# Side-chain replacements in a nanobody against a YCII-related protein

An acidic surface next to a nonpolar patch poses a mixed chemical problem: carboxylates need polar partners when they lose water, while hydrocarbon needs close packing. This site, on a YCII-related domain-containing protein from Micrococcales, combines an aspartate-rich loop with helices bearing leucine, alanine and further acids. All structures, and the effect of every replacement, are inferred from computational predictions rather than measured.

Target sequence: MIAVIASFTDDPARLELRPRHRERLVELHEQGLVVAAGPFGDQSGSLVLFDTDDLDEVRAAIDADPYYSAPGVTVETIQPWSIIAGAIG

Starting nanobody (VHH): EVKLVESGGGLVQPGGSLRLSCAASGFTVSYSIMGWYRQTPGKQRDLVADIRADGTTNYGDSVKGRFTISRDNTKNTVYLQMNSLKPEDTAVYYCARRRIKGGLEIFYWGQGTQVTVSS

Modelled complex:
């Protein structure tokens, strides 16, 4: 799996793009590329877990989403991640 | 559900051309590693061409300069343009999605389309 962490600042451009971004996350989940996605409890950022080991697949999905290049959104982390305990999805 | 449907195969004379299409559903072609493979009876499937998410292409040595892989992201479709066809190009051609998960390559295959190059 690959974990993507973004951080947010207060910017209306982010909020304008968020509804379509959330629709895309649902679409990618239905396609099996995203296993789980959501904001942090304090709304300071987000976590998206991709069900792939291919960084190029993840980067393509991020690059296609205007939300990740919007003012007020910074992609902080794109890292391989593994379940050691528990289950997701 | 991942689904790949090939079309465009048929009988063609040496030196002729064919264009194969692969209509995909259940995933996004432009984020994926997509490829064309071919198989003759009793042999393994051989790579013909692939295209990566960033648009980078790779070709088997026997088809370089004659075949072109491409995609139309608005139609979620991958193509193989085959020019200057030879009898040795006769095979069943398969569209594939390739994924890398858990340290493994995982292939999703179409049902294949027959290409026959014969006088």
């Amino acid at each position: 799996m690959i974990a993507v962490i973004a951080s947010f600042t207060d910017d209306p451009a982010r909020l304008e793009l968020r509804p379509r971004h959330r629709e895309r996350l649902v679409e990618l989940h239905e396609q099996g590329l995203v296993v789980a996605a959501g904001p942090f409890g304090d709304q300071s950022g987000s976590l998206v877990l991709f069900d792939t080991d291919d960084l190029d697949e993840v980067r393509a999905a991020i690059d296609a989403d205007p939300y990740y290049s919007a003012p007020g959104v910074t992609v902080e982390t794109i890292q391989p991640w593994s379940i050691i305990a528990g289950a997701i999805g | 559900e991942v689904k790949l449907v090939e079309s465009g195969g048929g009988l063609v004379q040496p030196g002729g051309s064919l264009r194969l299409s692969c209509a995909a559903s259940g995933f996004t072609v432009s984020y994926s590693i997509m490829g064309w493979y071919r198989q003759t009876p009793g042999k393994q499937r051989d790579l013909v061409a692939d295209i990566r998410a960033d648009g980078t292409t790779n070709y088997g040595d026997s088809v370089k300069g004659r075949f072109t892989i491409s995609r139309d992201n608005t139609k979620n479709t991958v193509y193989l343009q085959m020019n200057s066809l030879k009898p040795e190009d006769t095979a069943v051609y398969y569209c594939a999605r390739r994924r890398i998960k858990g340290g493994l390559e995982i292939f999703y295959w179409g049902q294949g389309t027959q290409v026959t190059v014969s006088s």

Residues are numbered sequentially along each chain, without an antibody numbering scheme. All replacements are in the binder. Each candidate is made from and compared with the current lead, initially the starting design.

## Y31L

If Y31L is applied to the binder, binding is predicted to stay flat. In CDR1, Y31 hydrogen-bonds to target R24 and rests against target L28, A60, A61 and A64, whereas leucine reaches only A60 and A61. Binder R97 and R99 lose their salt bridges to target E57. Binder R52 gains one to target D56, although the like-charged binder D54 also comes close to it. These changes may offset one another, and the current lead stays.

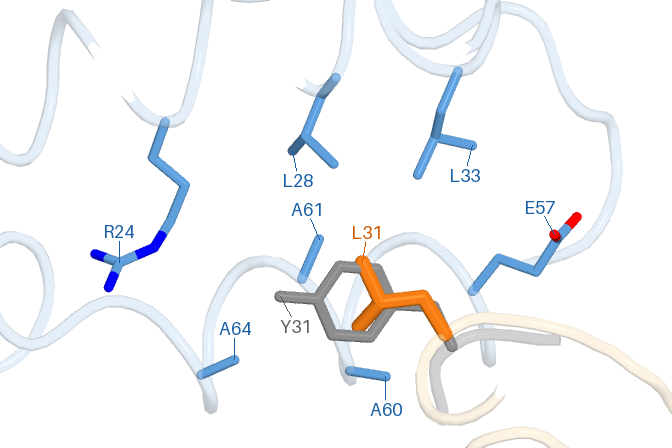
Y31L is shown with the old side chain in gray, the new one in orange and target residues, including R24, A60 and A61, in blue. Only one of the repeated predictions is pictured each time, with dashes for its possible hydrogen bonds; the text follows the consensus of the predictions, so the two can differ.

## S32L

Predicted engagement of the target by the S32L candidate wanes sharply. S32 in CDR1 only grazes target E57, and with leucine the binder cannot be placed reliably. The position may lack room for a larger, nonpolar side chain.

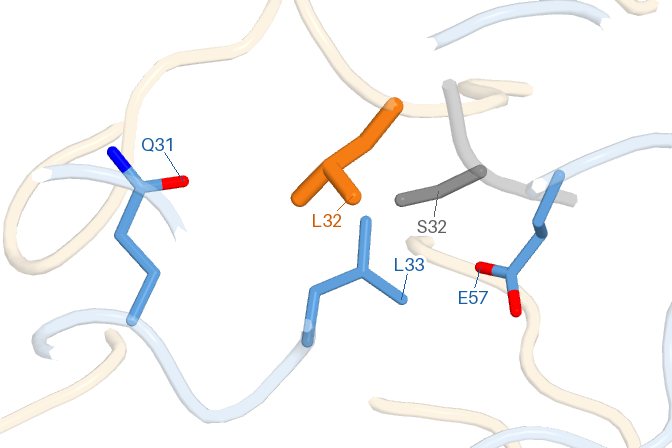
S32L is shown with target Q31, L33 and E57.

## Y31R

Y31R likely makes a far poorer binder than the current lead. No dependable complex emerges. Tyrosine lies on a largely nonpolar patch beside target R24, where arginine would plausibly bury a charge near another positive group.

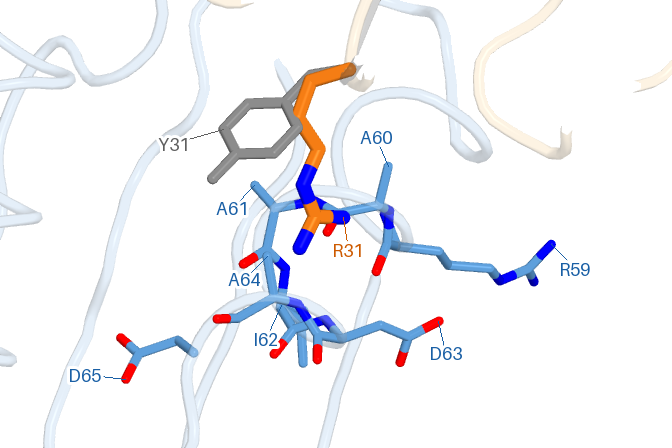
Y31R is laid onto the earlier design's pose, with target residues R59 through D65.

## K101I

With K101I, binding is expected to drop steeply. K101 in CDR3 forms a salt bridge with target D51, and the isoleucine candidate has no well-defined binding mode. Isoleucine cannot pair with a carboxylate, which may account for the loss.

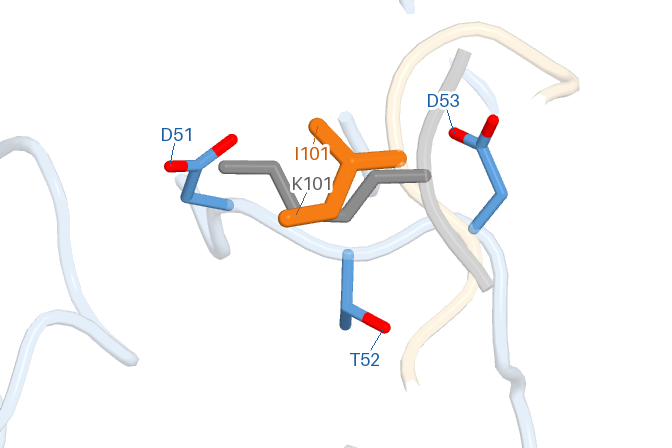
K101I is shown with target D51, T52 and D53.

## R99L

Modelled engagement by the R99L candidate weakens greatly. R99 in CDR3 hydrogen-bonds to the backbone of target D51 and pairs with target E57. Leucine's side chain can do neither, and the binder's placement becomes uncertain, suggesting a need for a long hydrogen-bond donor.

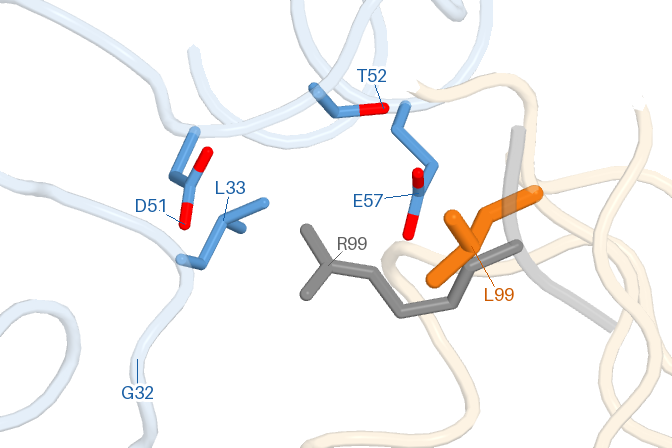
R99L is shown with target G32, D51 and E57.

## Y31D

Y31D is predicted to give a poorer binder than the current lead. The complex is too uncertain to assign new contacts. Aspartate could in principle pair with target R24, but it is probably too short and polar to replace the ring against target L28 and the nearby alanines.

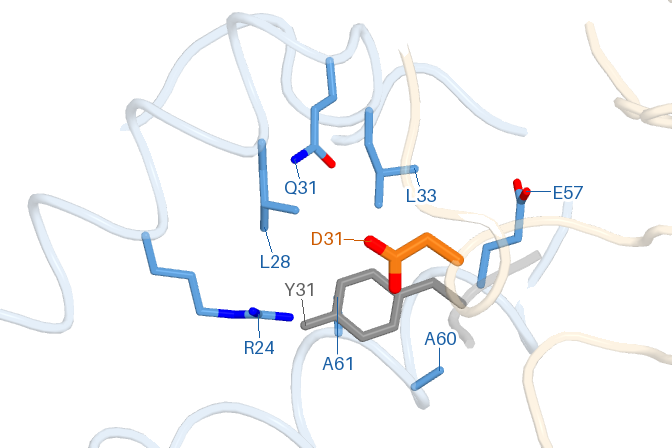
Y31D is shown with target R24, L28, E57 and A60.

## Y31A

If Y31A is introduced, computed binding falls heavily. Alanine removes both the ring that covers the target's nonpolar patch and the hydroxyl available to target R24, and no convincing arrangement results. Nonpolar character without bulk appears insufficient. The starting design remains the current lead.

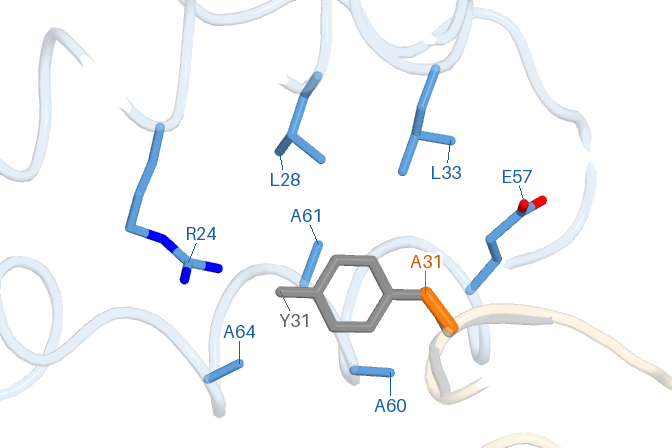
Y31A is laid onto the earlier design's pose, with target R24, L28, A60 and A61.

## I33M

Predicted engagement by the I33M candidate intensifies. I33 in CDR1 makes only glancing contact with target D54, and methionine has no persistent target contact, so direct interactions do not explain the gain. Binder A53 now settles against target D56, perhaps because the flexible, unbranched methionine lets neighbouring CDR2 adjust. I33M is carried forward.

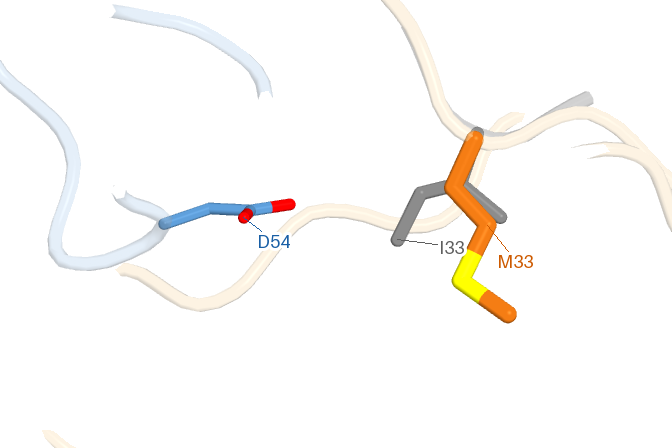
I33M is shown with target D54.

## F27Y

F27Y likely yields a poorer binder than the current lead. F27 in CDR1 just brushes target Q31. Tyrosine adds a hydrogen bond to target E57, but binder A53 loses its packing against target D56. The new bond may not repay that loss and the cost of desolvating a hydroxyl, and F27 is retained.

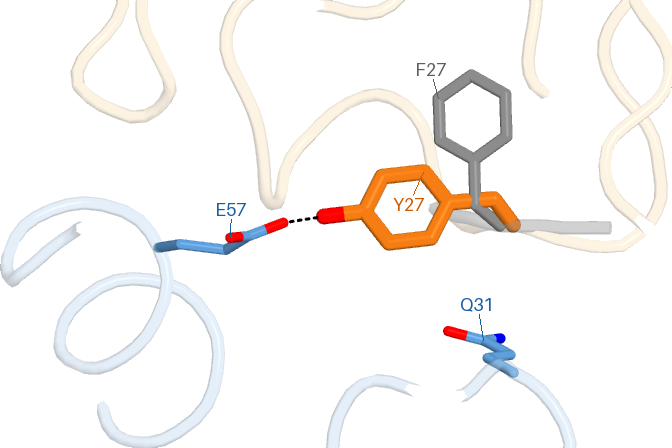
F27Y is shown with target Q31 and E57.

## R97K

If R97K is applied, binding is predicted to go down sharply. R97 in CDR3 forms a salt bridge with target E57, which lysine scarcely reaches. Binder R99 also switches its salt bridge from target E57 to target D51. Since the charge is conserved, arginine's length or shape seems to matter, and R97 stays.

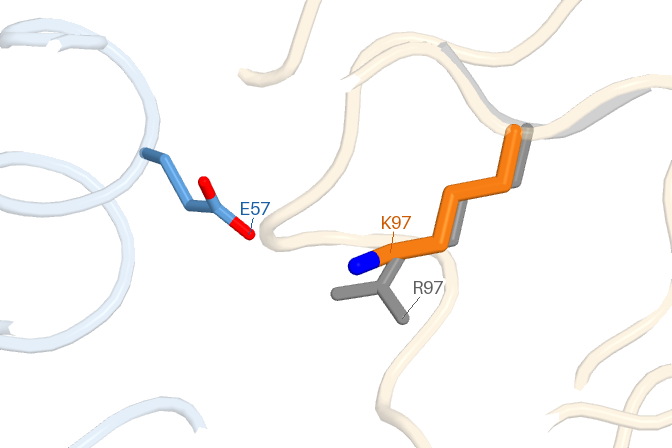
R97K is shown with target E57.

## D54S

Computed engagement by the D54S candidate strengthens. Binder D54 in CDR2 has no lasting target contact, whereas serine sits against target D56. Removing a negative charge near that carboxylate plausibly relieves repulsion. Binder Y31 gains packing with target L33, and binder A53 with target E57.

Binder R97 and R99 lose their salt bridges to target E57, so those bridges appear dispensable here and may not fully explain R97K. The current lead becomes I33M/D54S.

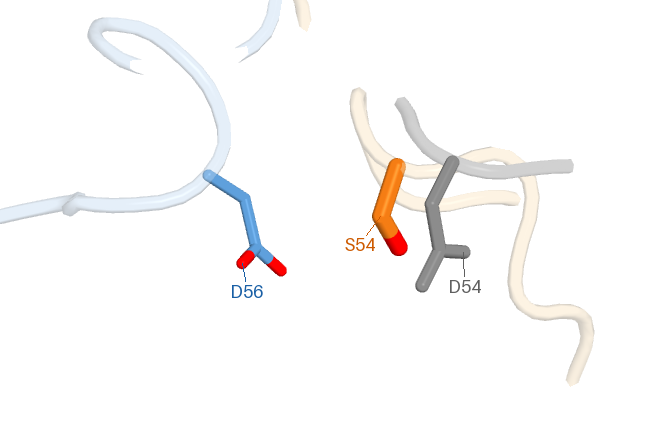
D54S is shown with target D56.

## S54K

S54K is expected to bind less well than the current lead. Like serine, lysine lies against target D56, but it forms no salt bridge despite the opposite charge. The contacts leave the decline unexplained, though desolvating an unpaired charge is one possible cost. Serine is kept.

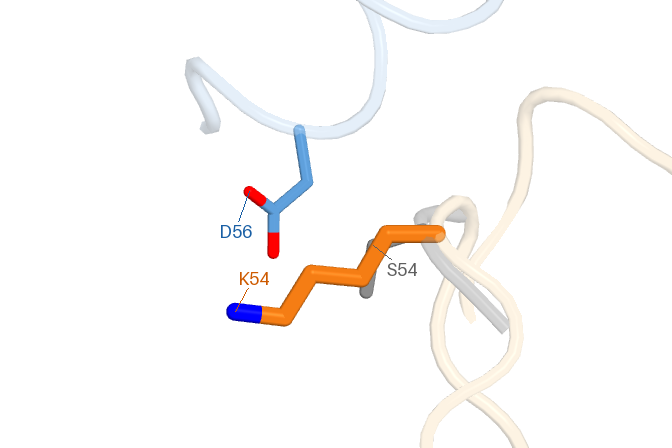
S54K is shown with target D56.

## G103K

With G103K, modelled binding falls steeply. The backbone of G103 in CDR3 hydrogen-bonds to target D53, while lysine holds no stable contact. Binder I100 and K101 lose their packing with target D53 and D51, respectively, and binder T28 loses its backbone hydrogen bond to target Q31. Glycine probably permits a loop shape that lysine disfavors, and it is retained.

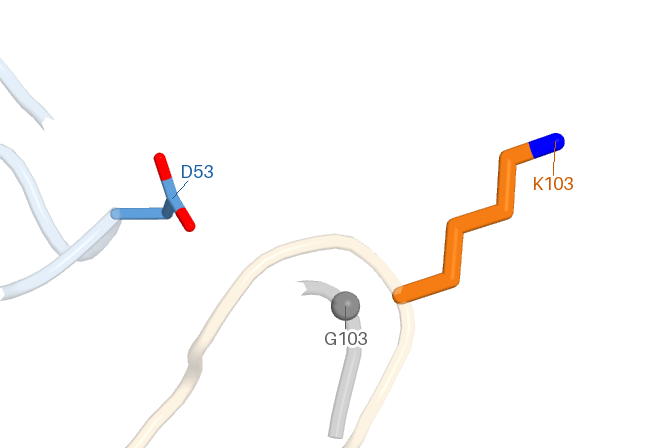
G103K is shown with target D53.

## S54L

Predicted engagement by the S54L candidate persists essentially unchanged. Leucine keeps serine's contact with target D56 and extends to target R59 and A60 without evident benefit. Taken with the aspartate and lysine results, this suggests that neutrality matters more than size here. The current lead keeps S54.

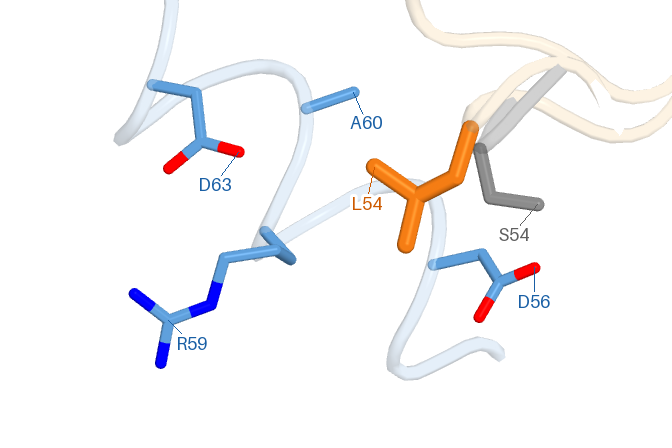
S54L is shown with target D56, R59, A60 and D63.

## I100L

I100L is likely on par with the current lead in binding. Either residue at this CDR3 position makes a main-chain hydrogen bond with the backbone of target D53. Leucine gives up packing against that residue and adds a backbone hydrogen bond to target T52. Reliance on the main chain may explain the tolerance, and I100 stays.

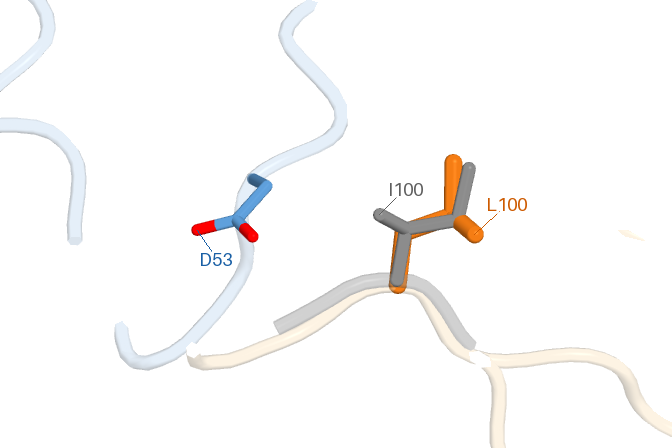
I100L is shown with target D53.

## Y31H

If Y31H is introduced, binding is predicted to decline greatly. In the current lead, Y31 covers target L28, L33, A60, A61 and A64. Histidine keeps only A60 and A61, and binder T28 loses its backbone hydrogen bond to target Q31. The more polar ring seems poorly matched to this hydrocarbon surface and is not adopted.

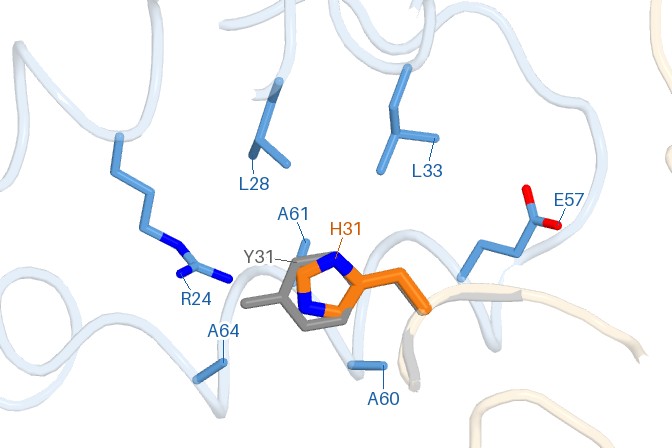
Y31H is shown with target L28, L33, A60, A61 and A64.

## K101L

Modelled engagement by the K101L candidate wanes severely. Leucine still rests against target D51 but cannot form lysine's salt bridge. Together with K101I, this points to charge pairing as the main contribution of K101, which is retained.

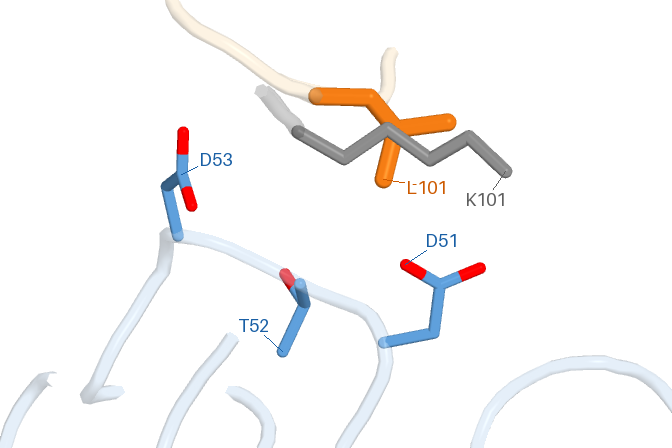
K101L is shown with target D51, T52 and D53.

## Y31L

Y31L, now applied to I33M/D54S, is predicted to give a better binder than the current lead. Leucine keeps contact with target L33, A60 and A61 while giving up target L28 and A64, so the gain is not explained by broader contact. Its wholly nonpolar side chain may suit the patch better in this background, where it reaches target L33. That contact is absent in the earlier Y31L candidate, which only matches the start. The replacement is carried forward.

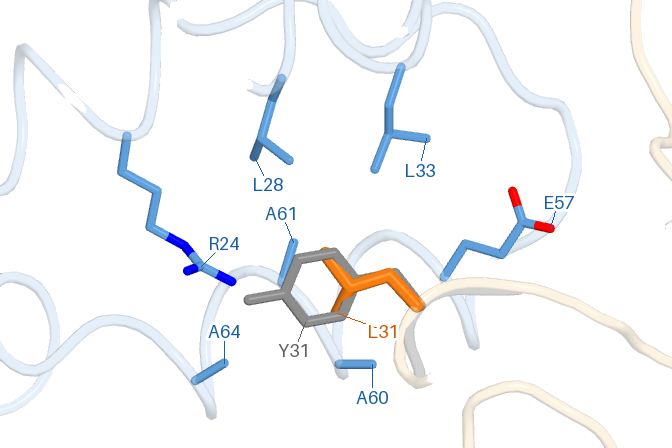
Y31L is shown with target L28, L33, A60, A61 and A64.

## The resulting design

The best design in the series is Y31L/I33M/D54S. It is predicted to bind far better than the start, with moderate confidence in the modelled interface.

Final sequence: EVKLVESGGGLVQPGGSLRLSCAASGFTVSLSMMGWYRQTPGKQRDLVADIRASGTTNYGDSVKGRFTISRDNTKNTVYLQMNSLKPEDTAVYYCARRRIKGGLEIFYWGQGTQVTVSS

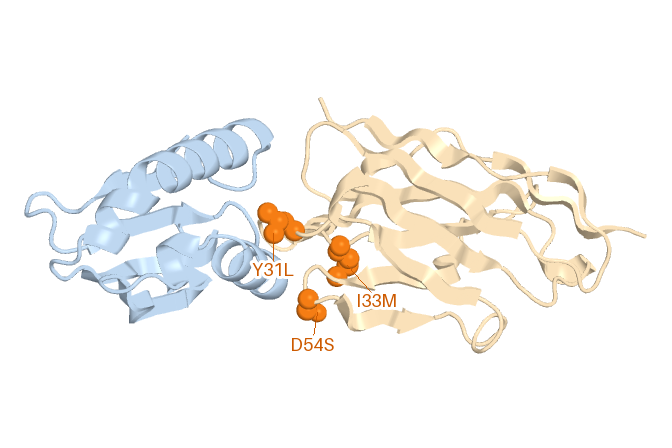
The whole final complex is shown with the target in pale blue, the binder in pale orange and the side chains that differ from the start as orange spheres.

## What this target wants from a binder

At the acidic loop, the predictions favor a CDR3 that combines a well-placed charge with backbone hydrogen bonds. Binder K101 pairs with target D51, and binder R99 bonds to the backbones of target G32 and D51. The main chain of binder I100, G102 and G103 holds target D53, with leucine tolerated at position 100 and glycine preferred at 103. Arginine is favored over lysine at binder position 97, although its salt bridge is absent from the final complex.

Along the helices, the predictions favor a sizeable hydrophobic side chain at binder position 31, facing target L33, A60 and A61, with leucine preferred in the final background. Nearby, binder T28 hydrogen-bonds to target Q31, and methionine at binder position 33 seems to help indirectly. In CDR2, binder R52 pairs with target D54 and D56, and binder A53 lies against target D56 and E57. An uncharged residue suits binder position 54.

The predictions disfavor binders with a charged residue, histidine or alanine at 31, leucine at 32, tyrosine at 27, or a hydrocarbon side chain at 99 or 101. They also argue against adding positive charge simply because the target is acidic, since lysine at either 54 or 103 lowers predicted binding.